User: The site I'm looking at on FAD assembly factor SdhE mixes greasy side chains with charged ones of both signs, partly on helices and partly in loops. A binder has to cover the greasy parts without stranding any charge. My starting point is a small helical protein.
Target sequence: MTNNIEIRRRRLKYRTSHTGTKETDILLGSFVEVFIESLDESEIQDFEDLLSIGNDPLVFNWIVSRESAPKEFDTPLLKKIQNHVVERDIL
Starting binder: MNLSPKERRFLELVAEGRGLSSLEEAYRFVVENPAEAAAAYVEVTGEEGGEHAFRAFVLSIKFELIQAEPDPERREELRRRWLQ

Predicted structure:
């Protein structure tokens, strides 16, 4: 059990630095750096599903809240990412 | 990037108030002076959740400017400055 979720966390760390655009890598990488160890299995699954879309410009527009995500991707995990992205510009 | 009519009006007001002659100059002003721009943005656009909407708008402008920069070394510098 622990090995499975830890393997999935390591894979997510890799995938979020290799998404296909540097801008998306920066935003998701900063989120992962802060949150990856605290995500539960449901949130990890939602993250994996989000990255499996393979459409970086589309996912990017959801992450920065320029477009609404469809219902199946508008998860609590996505909301955490969106809040992180907006708040990191506060300082 | 796609601008709503209210977002376009906001940028026009920024440009007029500062004597700016292009959309790109207005973009740069907003990115570099967010505190000055924030109240005007919320007033003009009436966006629900105003401060968060403004921050999302600023971030979208940053990405537009980065993508428009033709020099790869300058693009990387802008990423470090605005996204790091």
């Amino acid at each position: 059990m622990t090995n499975n979720i830890e393997i999935r966390r390591r894979r997510l760390k890799y995938r979020t630095s290799h998404t296909g655009t540097k801008e998306t890598d920066i935003l998701l990488g900063s989120f992962v750096e802060v949150f990856i160890e605290s995500l539960d299995e449901s949130e990890i699954q939602d993250f994996e599903d989000l990255l499996s879309i393979g459409n970086d410009p589309l996912v990017f527009n959801w992450i920065v809240s320029r477009e609404s995500a469809p219902k199946e991707f508008d998860t609590p995990l996505l909301k955490k990412i969106q809040n992180h992205v907006v708040e990191r510009d506060i300082l | 990037m796609n601008l709503s009519p209210k977002e376009r009006r906001f940028l026009e007001l920024v440009a007029e108030g500062r004597g700016l002659s292009s959309l790109e100059e207005a973009y740069r002003f907003v990115v570099e002076n967010p505190a000055e721009a924030a109240a005007a943005y919320v007033e003009v656009t009436g966006e629900e959740g105003g401060e968060h909407a403004f921050r999302a708008f600023v971030l979208s402008i940053k990405f537009e400017l980065i993508q428009a920069e033709p020099d790869p070394e300058r693009r990387e510098e802008l990423r470090r400055r605005w996204l790091q």
How will we know whether a substitution helps?

Model: Only by prediction. Computation supplies both the structures and the verdict on whether binding should improve, weaken or hold steady; nothing here is measured. Each round is compared with the baseline, the best design so far.

User: Start with the binder's Phe63, on helix 4. It packs against target Glu23, Leu27 and Phe60. What does Phe63 to Ile do?

Model: The predicted effect is strongly positive, so Ile63 joins the baseline. It still packs on Glu23 and Phe60 but gives up Leu27. Elsewhere, the binder's His52 gains a hydrogen bond to target Ser65, Phe54 reaches Leu91 and Arg55 packs on Glu87. A smaller greasy side chain probably suits this spot, though the contacts don't fully account for so large a gain.

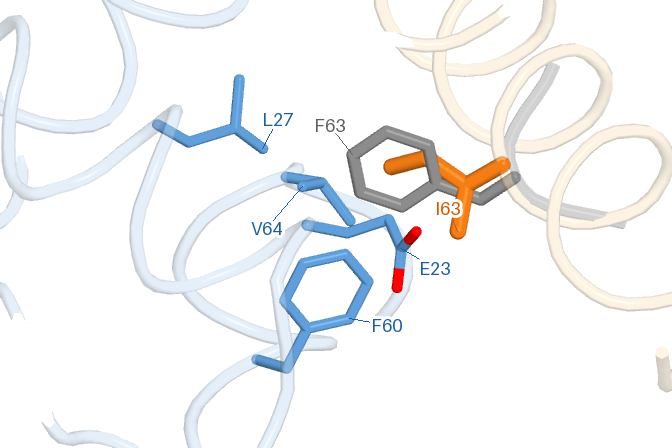
Phe63 to Ile on the binder, with the old side chain in gray, the new one in orange and target residues Glu23, Leu27, Phe60 and Val64 in blue. Only one of the repeated predictions is pictured each time, with dashes for its possible hydrogen bonds; the text follows the consensus of the predictions, so the two can differ.

User: Next, a pair on the same helix: Leu59 to Asn and Lys62 to Trp. Leu59 packs on target Val64 and Val85, while Lys62 forms a salt bridge with target Asp89.

Model: Together they are expected to hurt badly, and the baseline stands. Asn59 only grazes Val85, Val86 and Arg88, and Trp62 has just a slight touch on Arg88. The binder's Trp82 picks up Glu23, Leu27 and a backbone hydrogen bond to Arg88, but Pro34 loses Leu91 and His52 loses its hydrogen bonds to Ser65 and Glu87. The likely reason is a polar group facing valines plus a lost positive charge beside Asp89, though the pair can't be split.

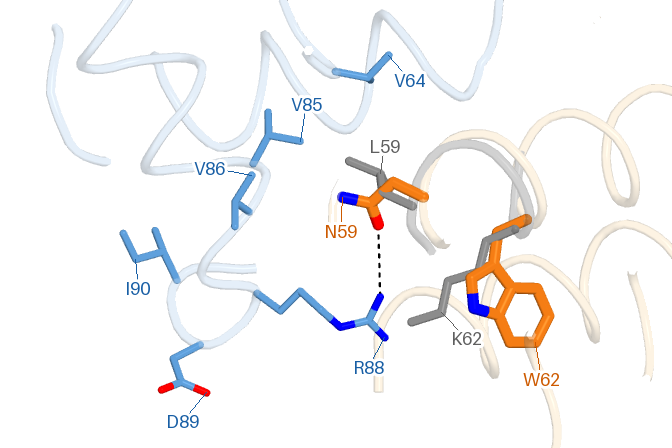
Leu59 to Asn and Lys62 to Trp, with target residues Val64, Val85, Val86, Arg88, Asp89 and Ile90.

User: Then test position 59 alone: Leu59 to Gly, which removes the side chain that sits on Val64 and Val85.

Model: A large negative effect is predicted, and Leu59 stays. The model no longer settles on a reliable placement for the binder, so there are no new contacts to interpret. Glycine offers nothing greasy to cover the two valines, which is probably at least part of the problem.

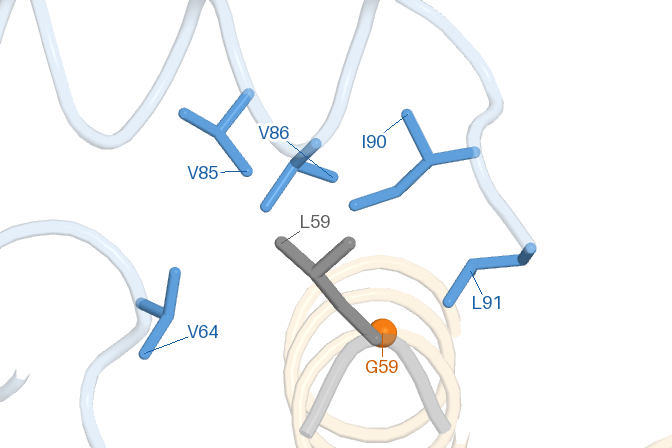
Leu59 to Gly, with target residues Val64, Val85, Val86, Ile90 and Leu91.

User: Helix 5 now, with two gentle-looking substitutions: Arg79 to Lys and Leu83 to Ile. Arg79 forms a salt bridge with target Glu23 and packs on Ile26 and Lys22, despite sharing Lys22's positive charge. Leu83 packs on Glu23 and Ile26.

Model: Gentle or not, the combination is expected to hurt a great deal, and neither change is kept. Again the predicted placement is unreliable, so the contacts cannot say why. Charge is preserved at 79 and greasiness at 83, so the shape of one or both side chains may matter, but this round doesn't show which.

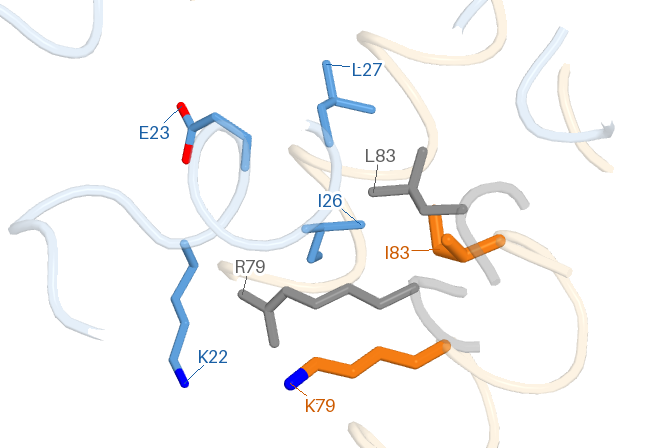
Arg79 to Lys and Leu83 to Ile, with target residues Lys22, Glu23, Ile26 and Leu27.

User: What about a larger group at 83, paired with a change on helix 4: Arg55 to Asn and Leu83 to Phe? Arg55 packs on target Glu87 and Leu91, forms a salt bridge with Glu87, and its side chain hydrogen-bonds to the backbone of Asp89.

Model: The predicted effect is strongly negative, so both original residues remain. Phe83 covers Glu23, Ile26 and Leu27 and has a backbone hydrogen bond to Arg88. Asn55 packs on Val86 and Ile90 instead, without the salt bridge. Pro34 also loses Leu91, and His52 its hydrogen bonds to Ser65 and Glu87. Losing the positive charge beside Glu87 is a plausible cause, but Phe83 is not cleared of blame.

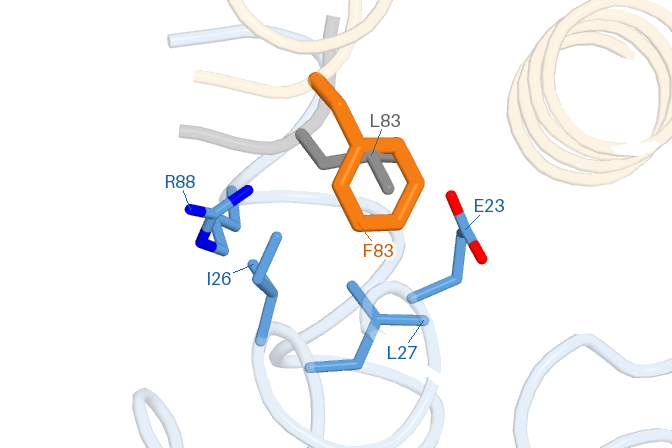
Leu83 to Phe, with target residues Glu23, Ile26, Leu27 and Arg88.

User: Back on helix 5, try Glu76 to Asp. In the baseline, Glu76 makes only slight contact with target Lys22.

Model: This one is predicted to be neutral, and the baseline keeps Glu76. Asp76 does form a salt bridge with Lys22, while His52 stops packing on Glu87 and Ile66 on Glu23. Both versions carry the negative charge that suits Lys22, which fits the lack of change.

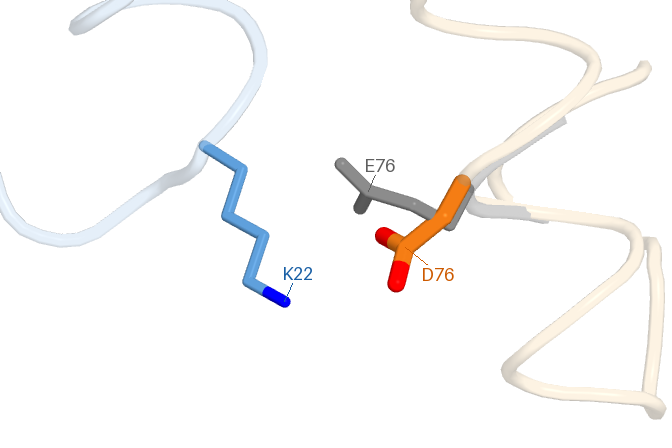
Glu76 to Asp, with target residue Lys22.

User: His52, on helix 4, seems busy: it hydrogen-bonds to target Ser65 and Glu87 and packs on Val86 and Glu87. How about His52 to Arg, adding a full positive charge near Glu87?

Model: It is expected to hurt, clearly though not drastically, so His52 stays. Arg52 gains a salt bridge with Glu87 and a hydrogen bond to Asn83, but no longer packs on Val86. Nearby, Arg55 stops packing on Glu87 and Ala56 on Ser65. The new charge pairing probably doesn't make up for the lost greasy contact.

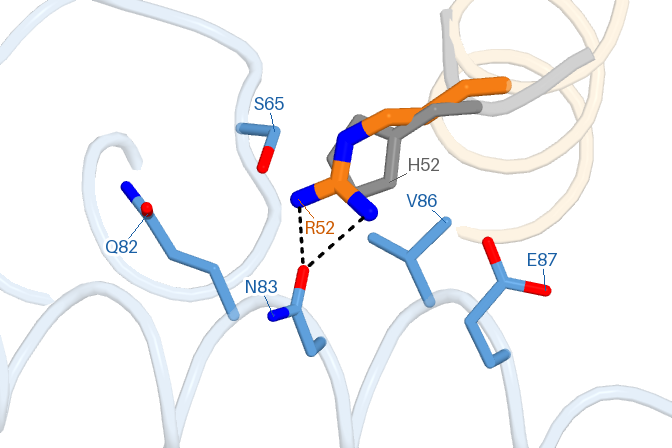
His52 to Arg, with target residues Ser65, Gln82, Asn83, Val86 and Glu87.

User: Phe57 only grazes target Arg66 from helix 4. Does Phe57 to Lys matter at all?

Model: A good deal: the predicted effect is strongly negative, and Phe57 is retained. Lys57 has no steady contact with the target. The binder's Asn2 loses its backbone hydrogen bond to Arg66, and His52 loses those to Ser65 and Glu87; Arg79 packing on Glu23 is the only gain. A second positive charge near Arg66 is a likely drawback, though such a slight original contact doesn't explain the size of the drop.

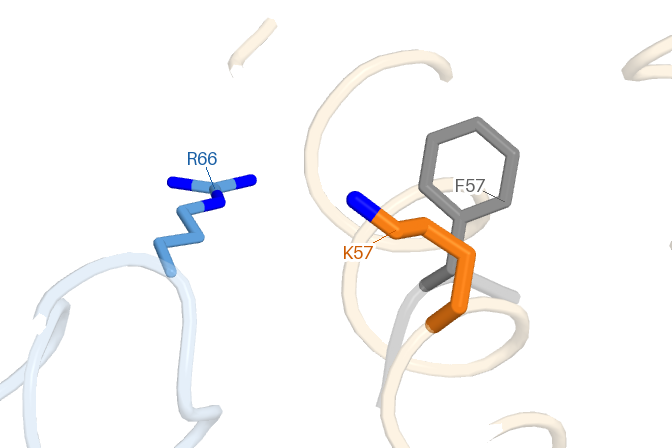
Phe57 to Lys, with target residue Arg66.

User: Now a pair, Thr45 to Arg on helix 3 and Lys62 to Ala on helix 4. Thr45 has no steady contact with the target; Lys62 holds the salt bridge with Asp89.

Model: Taken together, they are expected to hurt, and neither is adopted. Arg45 doesn't touch the target steadily, and neither does Ala62. His52 switches its hydrogen bonding from Ser65 and Glu87 to Asn83, Arg55 gains one from its side chain to the backbone of Val86, and Pro34 loses Leu91. An uncharged alanine leaves Asp89 without its partner, the likelier reason, although Arg45 hasn't been tested separately.

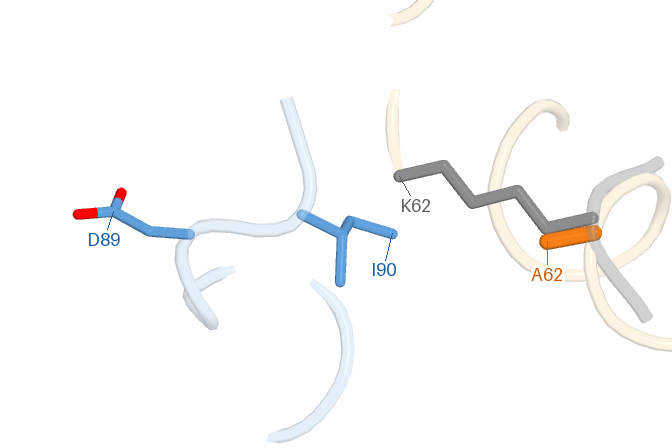
Lys62 to Ala, with target residues Asp89 and Ile90.

User: Return to position 52 with something small and neutral: His52 to Asn, against the same Ser65, Val86 and Glu87 contacts.

Model: Here the predicted loss is large, and His52 remains in the baseline. Asn52 barely meets Val86 and keeps neither hydrogen bond. Arg55 also stops packing on Glu87, and Ala56 on Ser65 and Val86. A short polar side chain probably gives Val86 too little cover.

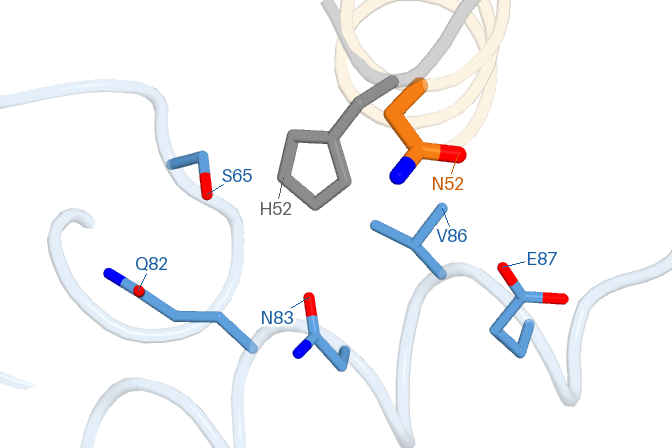
His52 to Asn, with target residues Ser65, Gln82, Asn83, Val86 and Glu87.

User: And a greasy ring there? The round is His52 to Phe with Val44 to Ala. Val44, on helix 3, has no steady contact with the target, and His52 has the contacts we've just discussed.

Model: The predicted effect is positive, and both substitutions enter the baseline. Phe52 packs on Asn83 and Val86, giving up the hydrogen bonds to Ser65 and Glu87. Met1 now packs on Arg66, and Leu59 and Lys62 both pack on Asp89; in exchange, Phe54 loses Leu91 and Arg55 its packing and salt bridge with Glu87. A nonpolar ring is a natural match for Val86. Ala44 still doesn't touch the target, but its share in the gain is untested.

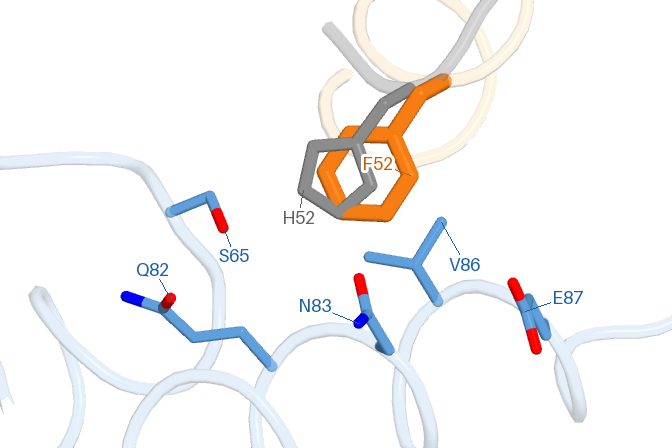
His52 to Phe, with target residues Ser65, Gln82, Asn83, Val86 and Glu87.

User: With Phe52 packing on Asn83 and Val86, would a polar side chain of fair length do as well? Consider Phe52 to Gln.

Model: No, it is expected to hurt badly, so Phe52 stays. Gln52 has only faint contact with Asn83 and Val86. Arg55 moves onto Val86 and loses its side chain's hydrogen bond to the backbone of Glu87; Ile63 gains Glu23, but Met1 loses Arg66 and Leu59 loses Val85. Polarity is the likely fault, since Val86 has nothing to offer an amide.

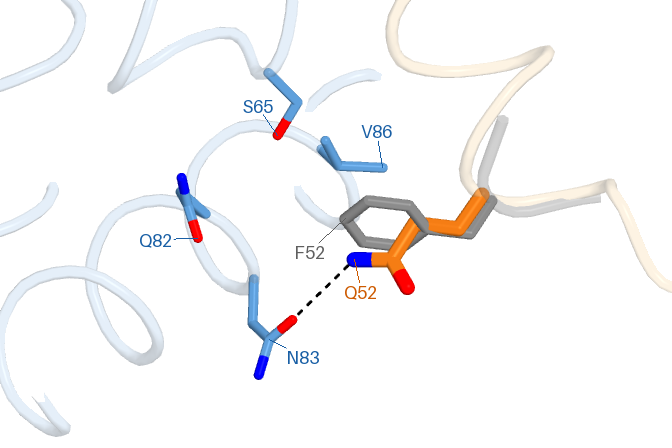
Phe52 to Gln, with target residues Ser65, Gln82, Asn83 and Val86.

User: Leu3, in the loop at the start of the binder, just brushes target Arg66. What about Leu3 to Ile?

Model: No real change is predicted, and the baseline keeps Leu3. Ile3 brushes Arg66 in the same way. The two side chains are similar in size and greasiness, and the contact is minor in either case.

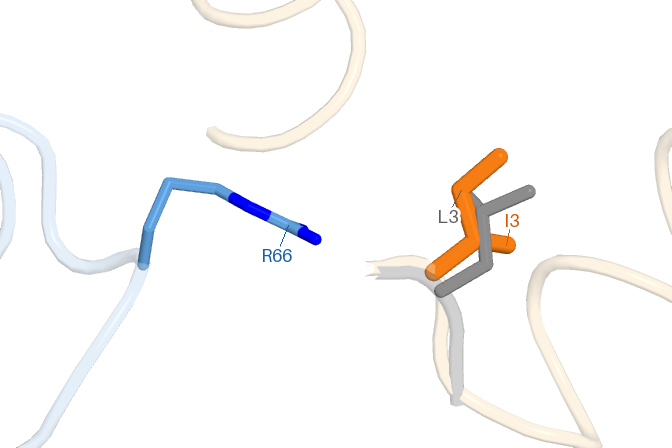
Leu3 to Ile, with target residue Arg66.

User: Another helix 4 pair: Ala56 to Tyr and Leu59 to Gly. Ala56 lightly touches target Val64, Ser65 and Val86; Leu59 packs on Val64, Val85 and Asp89.

Model: The pair carries a strongly negative prediction, and neither change is kept. No dependable placement emerges, so new contacts can't be read. Gly59 was already predicted to be very harmful alone in the earlier baseline, and losing its greasy cover may be enough here. Tyr56 therefore can't be judged.

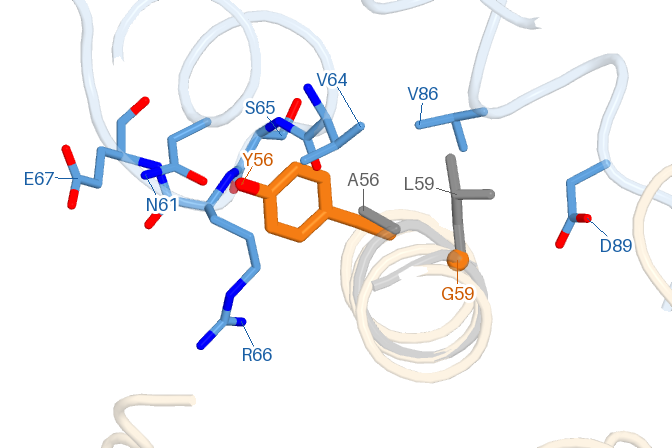
Ala56 to Tyr and Leu59 to Gly, laid onto the earlier design's pose, with target residues Asn61, Val64, Ser65, Arg66, Glu67, Val86 and Asp89.

User: Perhaps glycine is too severe a test. Does Leu59 to Ala keep enough of the packing on Val64, Val85 and Asp89?

Model: Apparently not: a large loss is predicted, and Leu59 is kept again. Ala59 has no steady contact with the target. Phe52 reaches Gln82, and Arg55 packs on Val86 while its side chain's hydrogen bond shifts from the backbone of Glu87 to that of Val86. Lys62 no longer packs on Asp89. Alanine is nonpolar but probably too short to cover the valines.

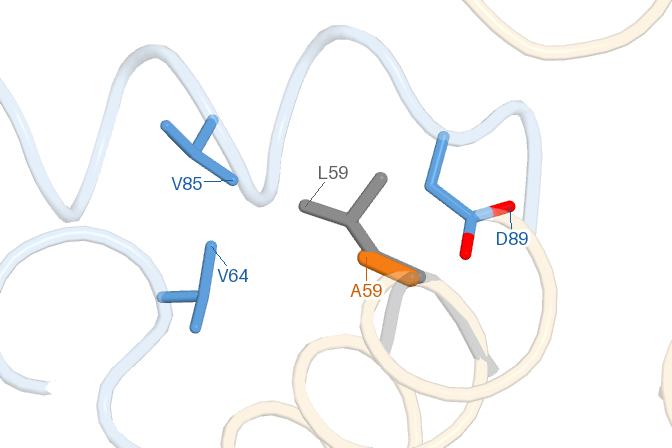
Leu59 to Ala, with target residues Val64, Val85 and Asp89.

User: Position 52 once more, this time with a negative charge: Phe52 to Asp, replacing the ring on Asn83 and Val86.

Model: The prediction is heavily negative, leaving Phe52 in place. Asp52 barely touches Val86. Arg55 packs on Val86 but loses its side chain's hydrogen bonds to the backbones of Glu87 and Asp89; Met1 loses Arg66, while Ile63 gains Glu23. A short, charged group is probably a poor partner for greasy Val86.

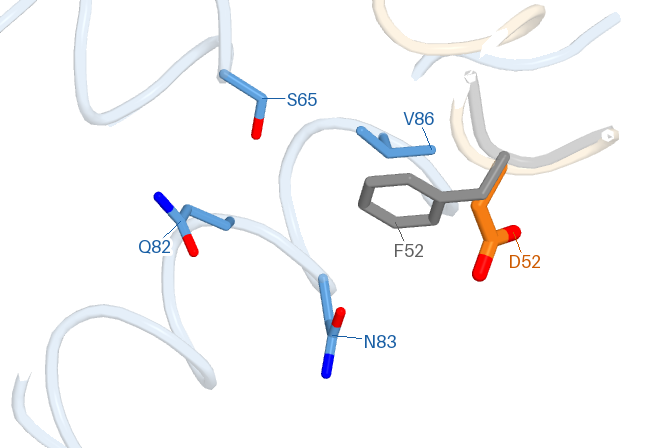
Phe52 to Asp, with target residues Ser65, Gln82, Asn83 and Val86.

User: Now Glu7 to Tyr on helix 1 with Ala56 to Ile on helix 4. Glu7 forms a salt bridge with target Arg66, and Ala56 has its light contacts with Val64, Ser65 and Val86.

Model: Both are turned down, because the pair is expected to hurt severely. The model gives no trustworthy placement, so the contacts don't reveal the cause. Tyrosine can't supply the negative charge that pairs with Arg66, and that may contribute, but the effect of Ile56 can't be separated from it.

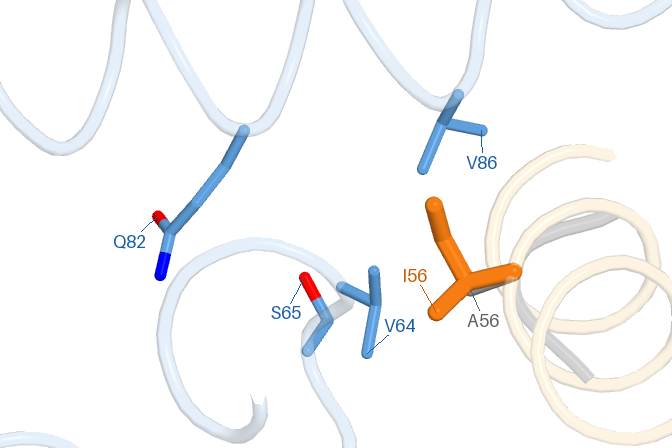
Ala56 to Ile, laid onto the earlier design's pose, with target residues Val64, Ser65, Gln82 and Val86.

User: So where does the design end up?

Model: The best design is the baseline carrying Phe63 to Ile, Val44 to Ala and His52 to Phe. It is predicted to be a large improvement on the start, with a confidently modelled interface, though whether it binds remains unknown.
Final binder: MNLSPKERRFLELVAEGRGLSSLEEAYRFVVENPAEAAAAYVEATGEEGGEFAFRAFVLSIKIELIQAEPDPERREELRRRWLQ

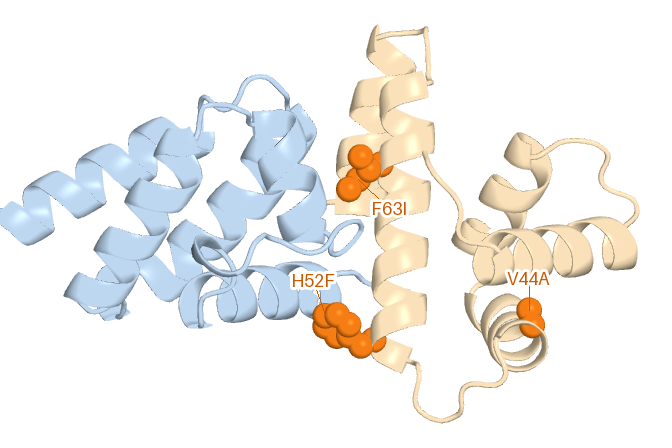
The whole final complex, with the target in pale blue, the binder in pale orange and the side chains that differ from the start as orange spheres.

User: What does this target want from a binder?

Model: Above all, the predictions favor greasy cover from helix 4. Position 59 needs leucine's reach over Val64 and Val85: glycine and alanine are each predicted to be very harmful alone, and asparagine fares badly in a pair. Position 52 favors a nonpolar ring on Val86. Phenylalanine comes out ahead of histidine, though it arrives with Ala44, while arginine, asparagine, glutamine and aspartate all lose ground. At 63, isoleucine is preferred to phenylalanine beside Phe60.

Around that greasy core, charges should meet their opposites. Lys62 suits Asp89, Glu7 suits Arg66, and Arg79 suits Glu23, but the substitutions at these positions were all tested in pairs, so the evidence is suggestive. The same caution covers Arg55, whose side chain hydrogen-bonds to the backbones of Glu87 and Asp89 in the final model, and Leu83, which packs on Glu23 and Ile26. At 76, either acidic residue serves opposite Lys22.

What to avoid is short or polar side chains over the valines, and an added positive charge near Arg66, as with Lys57. Larger groups at 56 remain an open question, since both were tried only alongside another risky change. Leu3 at the edge tolerates isoleucine, so the predictions place the greatest demands on positions 52 and 59.